A proline in a helix of the target, a DUF1330 domain-containing protein, lay at the centre of the site covered by this nanobody. Acidic residues flanked it on both sides, and a nearby loop offered a phenylalanine and a second proline. All structures and binding outcomes described here were computed, and none was measured.

Target sequence: MPAAYALAHLHGRSPHPDVIEYLERIQATLDPFHGRFLIHGDTLEVVEGEWPGSVVLIEFPGGMADAREWYASPAYQDILALRTDHTDGDVILADGVGPGYDPLERAEKLRSADPTGYAR

Starting nanobody: QWQLVESGGGLVQAGGSLRLSCTASGFTVSINTDAWYRQTAGNEREWVAFILPSGRIDYAKSVKGRFTISRDNAKNTVYLQMNSLKPEDTAVYYCATLVMIPRPPNDRHWGQGTPVTVSS

Predicted complex (target, then binder):
């Protein structure tokens, strides 16, 4: 079963004491769902386009059900405004791929959806 | 129409037990997150226990080992068994249902509350 991820692109205002409290409390909200930080980046290297701000990546080894239940949990929802009142950005939950995933699988799906069969 | 009705509160001596009940109408408890919150005078409501649609359960540190949340799907009812009660557990107890949705950070439905007083 593939893991799932919470990916955040955060930007905007200077840190507030509430954001510090959020950071102090967030891991306890993740633990029942086995959530763990993989990226909590201060520094990024932008190689294409623009990425103002920072990135957060949290892995849920138990998959999308765990990620969804974490986000909706009373424990997380009760601290959410500590971040959202003082930080702009977007957060998504996304399925990972399994071990041995090959991008050719996606290329084949795209070819099959083309009615001419010749695109790319 | 969604409605939550709590019962089972009252006056009890320290070391005693109470069982709170929360009966839902207009929706099904097993497909939502159900939580018990409590509120002491001058403070905000705080969660003490919750149960997720998956059946996963968590407790606040202050009550872990003493309180047990459970769900009876046939009666559409959520319970809080409170054992080894302390004067610090004195509060108004609220049943809440949290709907899992992709967007709003806090879509909660509350009961009217049931007072619990623990005397020394």
């Amino acid at each position: 079963m593939p893991a799932a991820y919470a990916l955040a692109h955060l930007h905007g205002r200077s840190p507030h004491p509430d954001v510090i409290e959020y950071l102090e409390r967030i891991q306890a909200t993740l633990d029942p769902f086995h959530g763990r930080f993989l990226i909590h980046g201060d520094t990024l290297e932008v190689v294409e386009g623009e990425w103002p701000g920072s990135v957060v990546l949290i892995e849920f080894p138990g998959g999308m059900a765990d990620a969804r239940e974490w986000y909706a949990s009373p424990a997380y929802q009760d601290i959410l405004a500590l971040r959202t009142d003082h930080t702009d950005g977007d957060v998504i939950l996304a399925d990972g791929v399994g071990p041995g995933y090959d991008p050719l699988e996606r290329a084949e799906k795209l070819r099959s959806a083309d009615p001419t069969g010749y695109a790319r | 129409q969604w409605q939550l009705v709590e019962s089972g509160g009252g006056l009890v001596q320290a070391g005693g037990s109470l069982r709170l009940s929360c009966t839902a109408s207009g929706f099904t408890v097993s497909i939502n997150t159900d939580a018990w919150y409590r509120q002491t005078a001058g403070n905000e409501r705080e969660w003490v226990a919750f149960i997720l649609p998956s059946g996963r359960i968590d407790y606040a540190k202050s009550v872990k080992g003493r309180f047990t949340i459970s769900r009876d799907n046939a009666k559409n009812t959520v319970y809080l068994q409170m054992n080894s009660l302390k004067p610090e557990d004195t509060a108004v107890y609220y049943c809440a249902t949290l709907v899992m949705i992709p967007r709003p950070p806090n879509d909660r439905h509350w009961g009217q509350g049931t007072p619990v007083t623990v005397s020394s």

Residues are numbered sequentially along each chain, not by an antibody scheme. At the start, the binder's T33, A35, W47, F50 and L98 surrounded the central proline, target P74. On one side, CDR2 met target P32, F33, D66 and E69. On the other, framework Y37 and CDR3 R108 engaged target D78.

## Trial 1: L98F

The CDR3 edit L98F scored about level with the starting design. Leucine rested against target P74, and phenylalanine kept that contact while also reaching target Q77. The ring was accommodated without evident benefit, so leucine stayed.

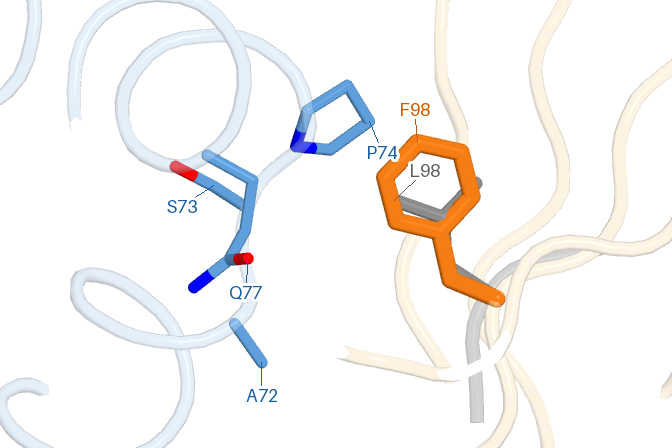
Close-up of L98F, with the old side chain in gray, the new one in orange and target A72, S73, P74 and Q77 in blue. Here and below, any dashes link polar atoms that lie close in one sampled model; the description keeps to bonds found in a majority of the models.

## Trial 2: N106A

With N106A in CDR3, computed binding went up. The hydrogen bond to target Q77 survived because it came from the binder's backbone, and alanine also packed against that residue. Elsewhere, binder D58 gained contact with target P32, and binder M100 with target Y71. A small methyl group may have let the loop settle more snugly than the polar amide did. This variant became the running best.

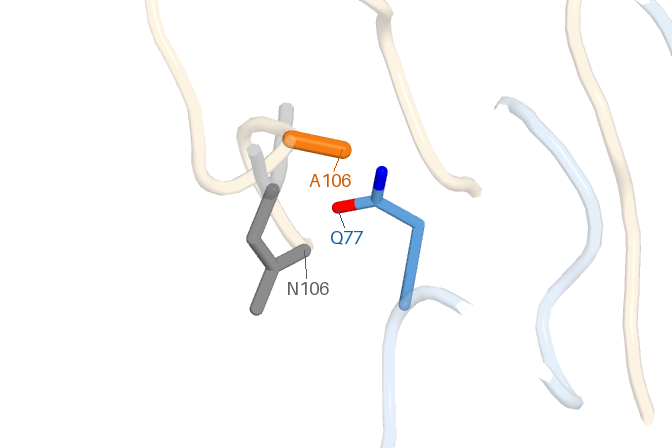
N106A beside target Q77.

## Trial 3: D34Q

D34Q in CDR1 left computed binding essentially unchanged. Neither side chain touched the target consistently, which probably explains why removing the charge mattered little, although binder P104 picked up a contact with target Y71. The edit was not kept.

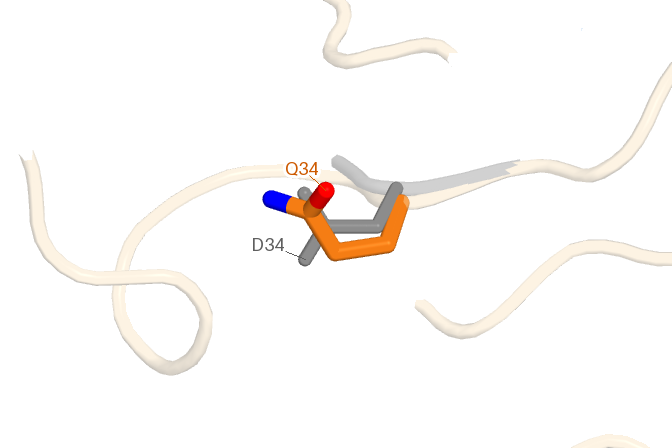
D34Q, with no target residue near enough to be drawn.

## Trial 4: F50S

F50S in CDR2 scored far below the running best. The phenylalanine had lain against target S73 and P74, and the serine variant could not be placed reliably on the target. Aromatic rings pair well with proline, and a small polar side chain presumably left this central patch uncovered. F50 was retained.

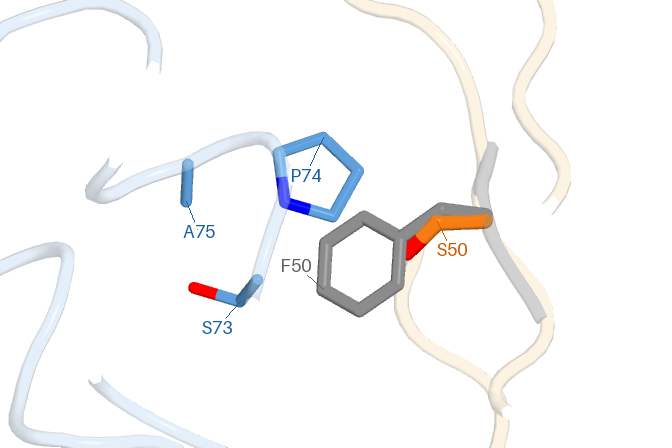
F50S laid onto the earlier design's pose, with target S73, P74 and A75.

## Trial 5: P104R

Computed binding went up with P104R in CDR3. The proline had touched target L80, whereas arginine made no lasting contact, and the neighbouring binder P105 took over at L80. The contacts did not readily explain the gain, though a freer backbone or added positive charge near an acidic site may have helped. P104R was carried forward with N106A.

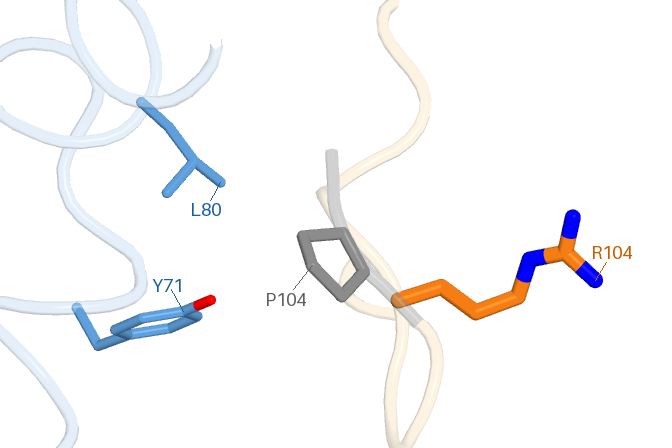
P104R with target Y71 and L80.

## Trial 6: D107E

The CDR3 edit D107E scored on a par with the running best. It lengthened the side chain while keeping its charge, and neither version had a steady partner on the target. Aspartate remained.

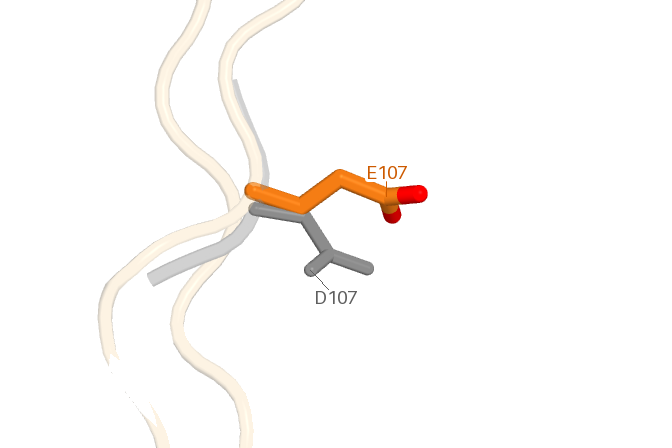
D107E, with no target residue within drawing distance.

## Trial 7: R108I

R108I in CDR3 sent computed binding down. Arginine had formed a salt bridge with target D78, lain against target Q77 and hydrogen-bonded to the Q77 backbone. Isoleucine, shorter and uncharged, replaced none of these interactions, the likely reason for the drop. The edit was discarded.

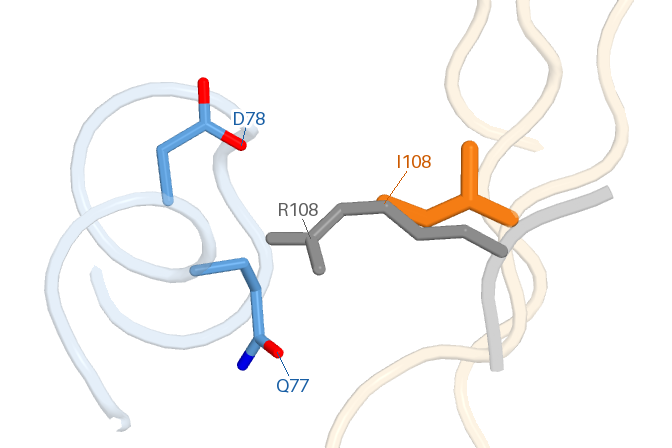
R108I near target Q77 and D78.

## Trial 8: R56K

After R56K in CDR2, computed binding held about steady. Arginine had touched target F33 and formed salt bridges with target D66 and E69. Lysine lost the bridges but stayed against F33, packed against target P32 and donated a hydrogen bond to its backbone. The new loop contacts may have offset the loss. The running best kept R56.

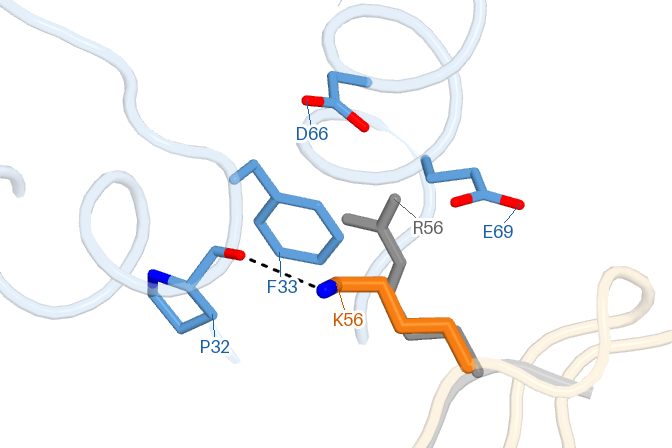
R56K among target P32, F33, D66 and E69.

## Trial 9: M100N and R108K

Together, the CDR3 edits M100N and R108K scored about the same as the running best. Methionine had covered target Y71 and A72, while asparagine reached only A72. Lysine gave up arginine's contacts with target Q77 but preserved the salt bridge to target D78. The lost contacts appeared dispensable in this combination, and neither edit was adopted.

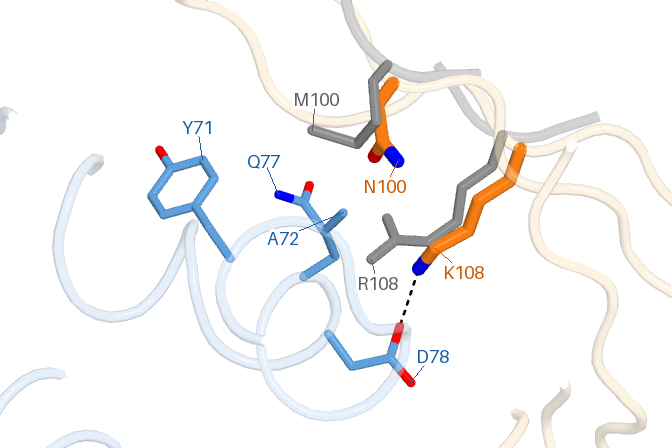
M100N and R108K with target Y71, A72, Q77 and D78.

## Trial 10: R108K

On its own, R108K made no appreciable difference to computed binding. Again the contacts with target Q77 disappeared and the salt bridge to target D78 persisted. Set beside the isoleucine result, this suggested that a positive charge reaching D78 was the position's main contribution. Arginine stayed in place.

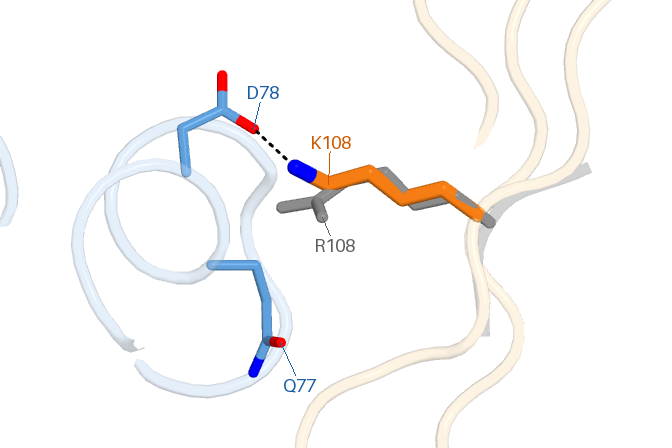
R108K beside target Q77 and D78.

## Trial 11: D34M and R108I

Pairing D34M with R108I gave a design that scored below the running best. Binder position 34 still had no stable contact, and isoleucine again gave up target Q77 and D78. Binder Y37 also lost its hold on D78, and binder D58 left target P32. New contacts from binder W47 to target D78 and binder F50 to target A75 evidently did not compensate. R108I could account for the decline, given its effect alone, and neither edit was kept.

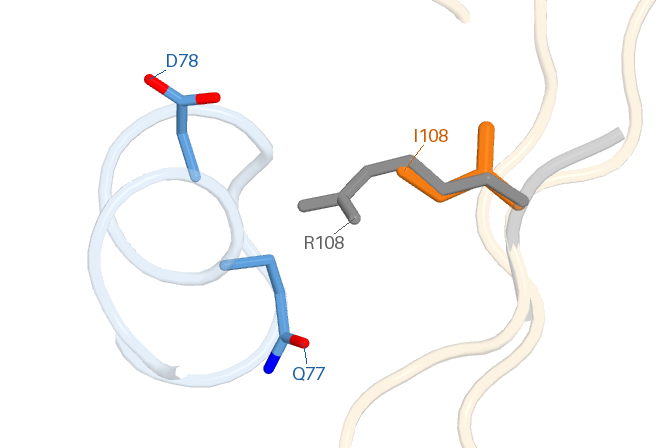
The R108I edit of this pair, with target Q77 and D78.

## Trial 12: F50I and S54R

Computed binding went down sharply with F50I and S54R, both in CDR2. Previously, F50 had covered target S73 and P74, and S54 had hydrogen-bonded to target E69. The variant had no dependable pose. Losing the aromatic ring was a plausible cause in light of F50S, but a bulky arginine might also have crowded the serine's site. The effects could not be separated, and both edits were dropped.

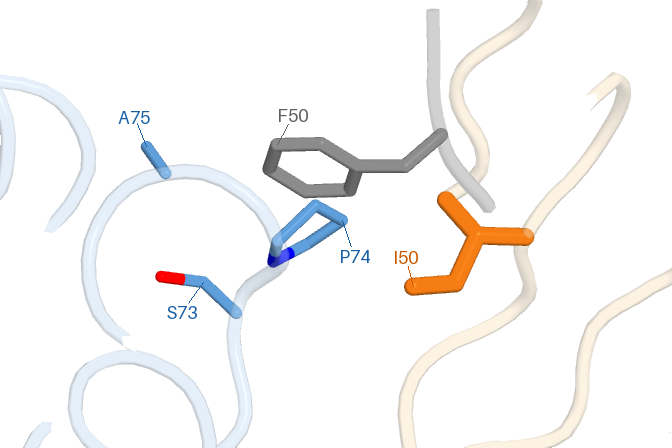
F50I with target S73, P74 and A75.

## Trial 13: D58S and P105L

The combination of D58S in CDR2 and P105L in CDR3 scored below the running best. Serine still touched target P32 and leucine still touched target L80, but binder M100 lost contact with target Y71. Removing the proline may have loosened CDR3, although neither edit was tested alone. Both were set aside.

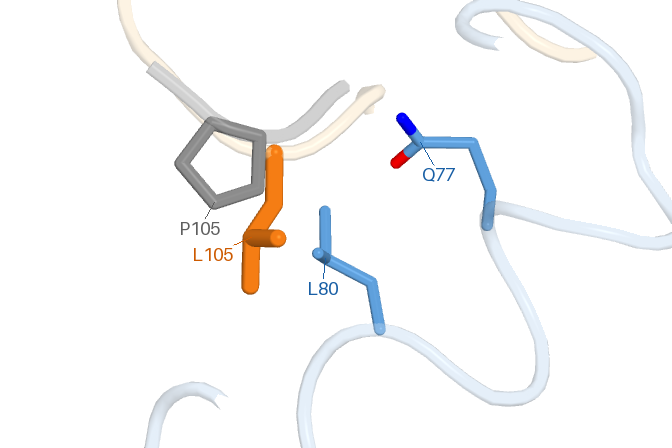
P105L near target Q77 and L80.

## Trial 14: L98Y

L98Y drove computed binding far down. Like leucine in the running best, tyrosine touched target P74 and Q77. However, binder R108 lost its contacts with Q77 and binder D58 left target P32, while binder S54 gained a backbone hydrogen bond to target E69. Phenylalanine had been tolerated here, albeit in the starting design, so the added hydroxyl, perhaps poorly accommodated in a tight space, was a likelier cause than the ring. Leucine was retained.

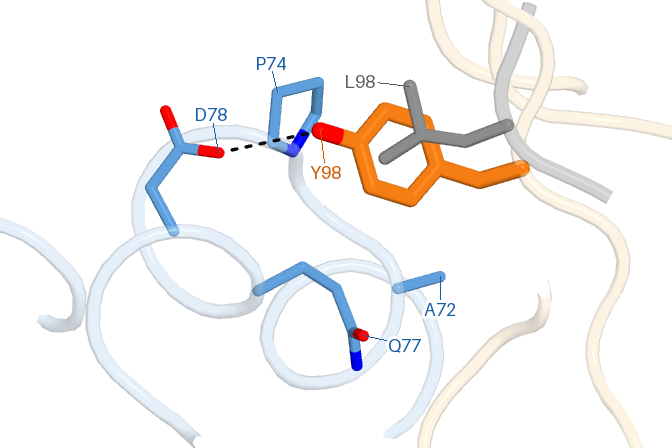
L98Y among target A72, P74, Q77 and D78.

## Trial 15: L98Y and R108P

A variant carrying L98Y and R108P scored far below the running best. Leucine had contacted target P74 and Q77, and arginine target Q77 and D78, but the new pose was too uncertain to assign contacts. Tyrosine was already costly alone, and proline removed the charge facing D78 and may have distorted the loop. Neither edit went forward.

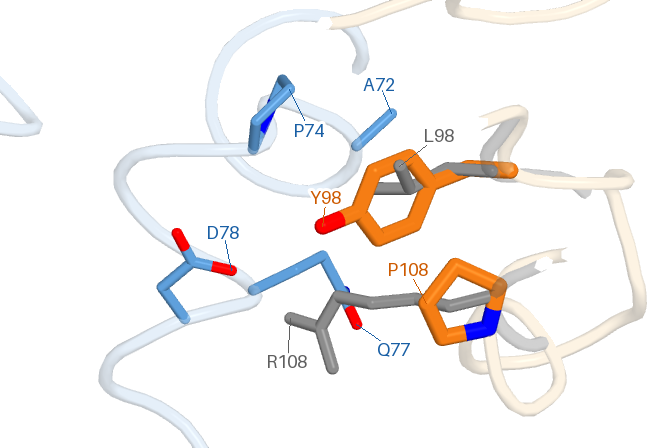
L98Y and R108P laid onto the earlier design's pose, with target A72, P74, Q77 and D78.

## Trial 16: R56S and P105E

With R56S and P105E, computed binding went down steeply. Serine only grazed target E69, where arginine had bridged to target D66 and E69 and leaned on target F33. Glutamate kept proline's contact with target L80. Both edits made the binder more negative against an acidic site, which may have compounded the lost contacts, but their separate shares were unknown. The running best was unchanged.

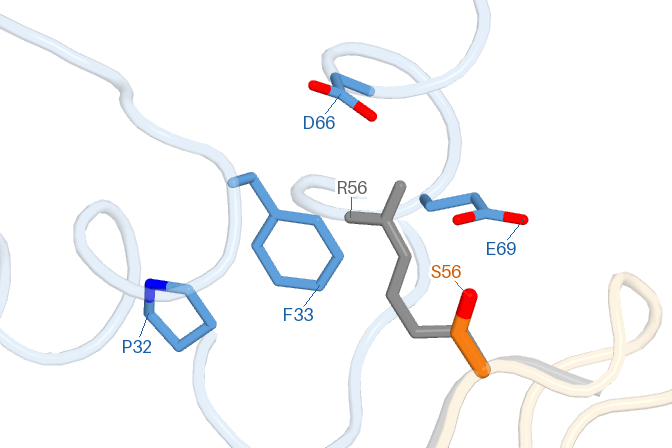
R56S with target P32, F33, D66 and E69.

## Trial 17: D58V and M100W

D58V in CDR2 and M100W in CDR3 together scored above the running best. Valine kept aspartate's contact with target P32, and tryptophan kept methionine's with target Y71 and A72. Binder F50 gained target A75, while binder L98 and P105 lost target Q77 and L80, respectively. A nonpolar valine may have suited the proline, and a broad indole may have covered the helix better, but neither edit could be credited individually. Both were kept.

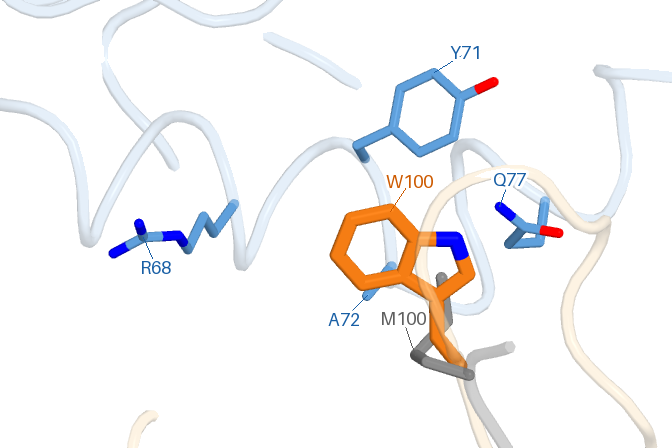
M100W with target R68, Y71, A72 and Q77.

## The resulting design

The best design overall carried D58V, M100W, P104R and N106A, and its computed binding stood far above that of the start.

Final nanobody: QWQLVESGGGLVQAGGSLRLSCTASGFTVSINTDAWYRQTAGNEREWVAFILPSGRIVYAKSVKGRFTISRDNAKNTVYLQMNSLKPEDTAVYYCATLVWIPRRPADRHWGQGTPVTVSS

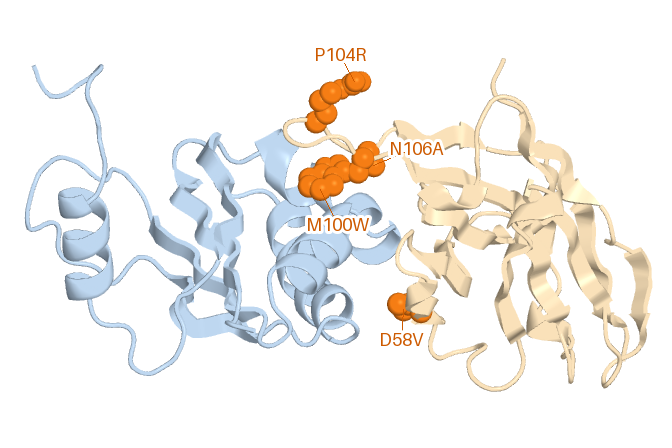
The whole final complex, with the target in pale blue, the binder in pale orange and the side chains that differ from the start as orange spheres.

The predictions favored a largely nonpolar enclosure for target P74, built from binder T33, W47, an aromatic F50 and leucine at 98, where phenylalanine was also tolerated. On either side, they favored long, positively charged side chains. Arginine or lysine served at binder 108, engaging target D78 alongside binder Y37, and at binder 56, next to target F33 and the acidic D66 and E69. Around this core, the preferred binder residues were a small alanine at 106 against target Q77, arginine rather than proline at 104, and the pair V58 and W100 against target P32, Y71 and A72.

The clearest things to avoid, by the same predictions, were serine at binder 50, tyrosine at 98 and loss of the positive charge at 108. Paired edits that removed binder F50, the charge at 56 or the proline at 105 also fared poorly, while the single edits at 34 and 107, which lacked steady target contacts, offered no computed gain.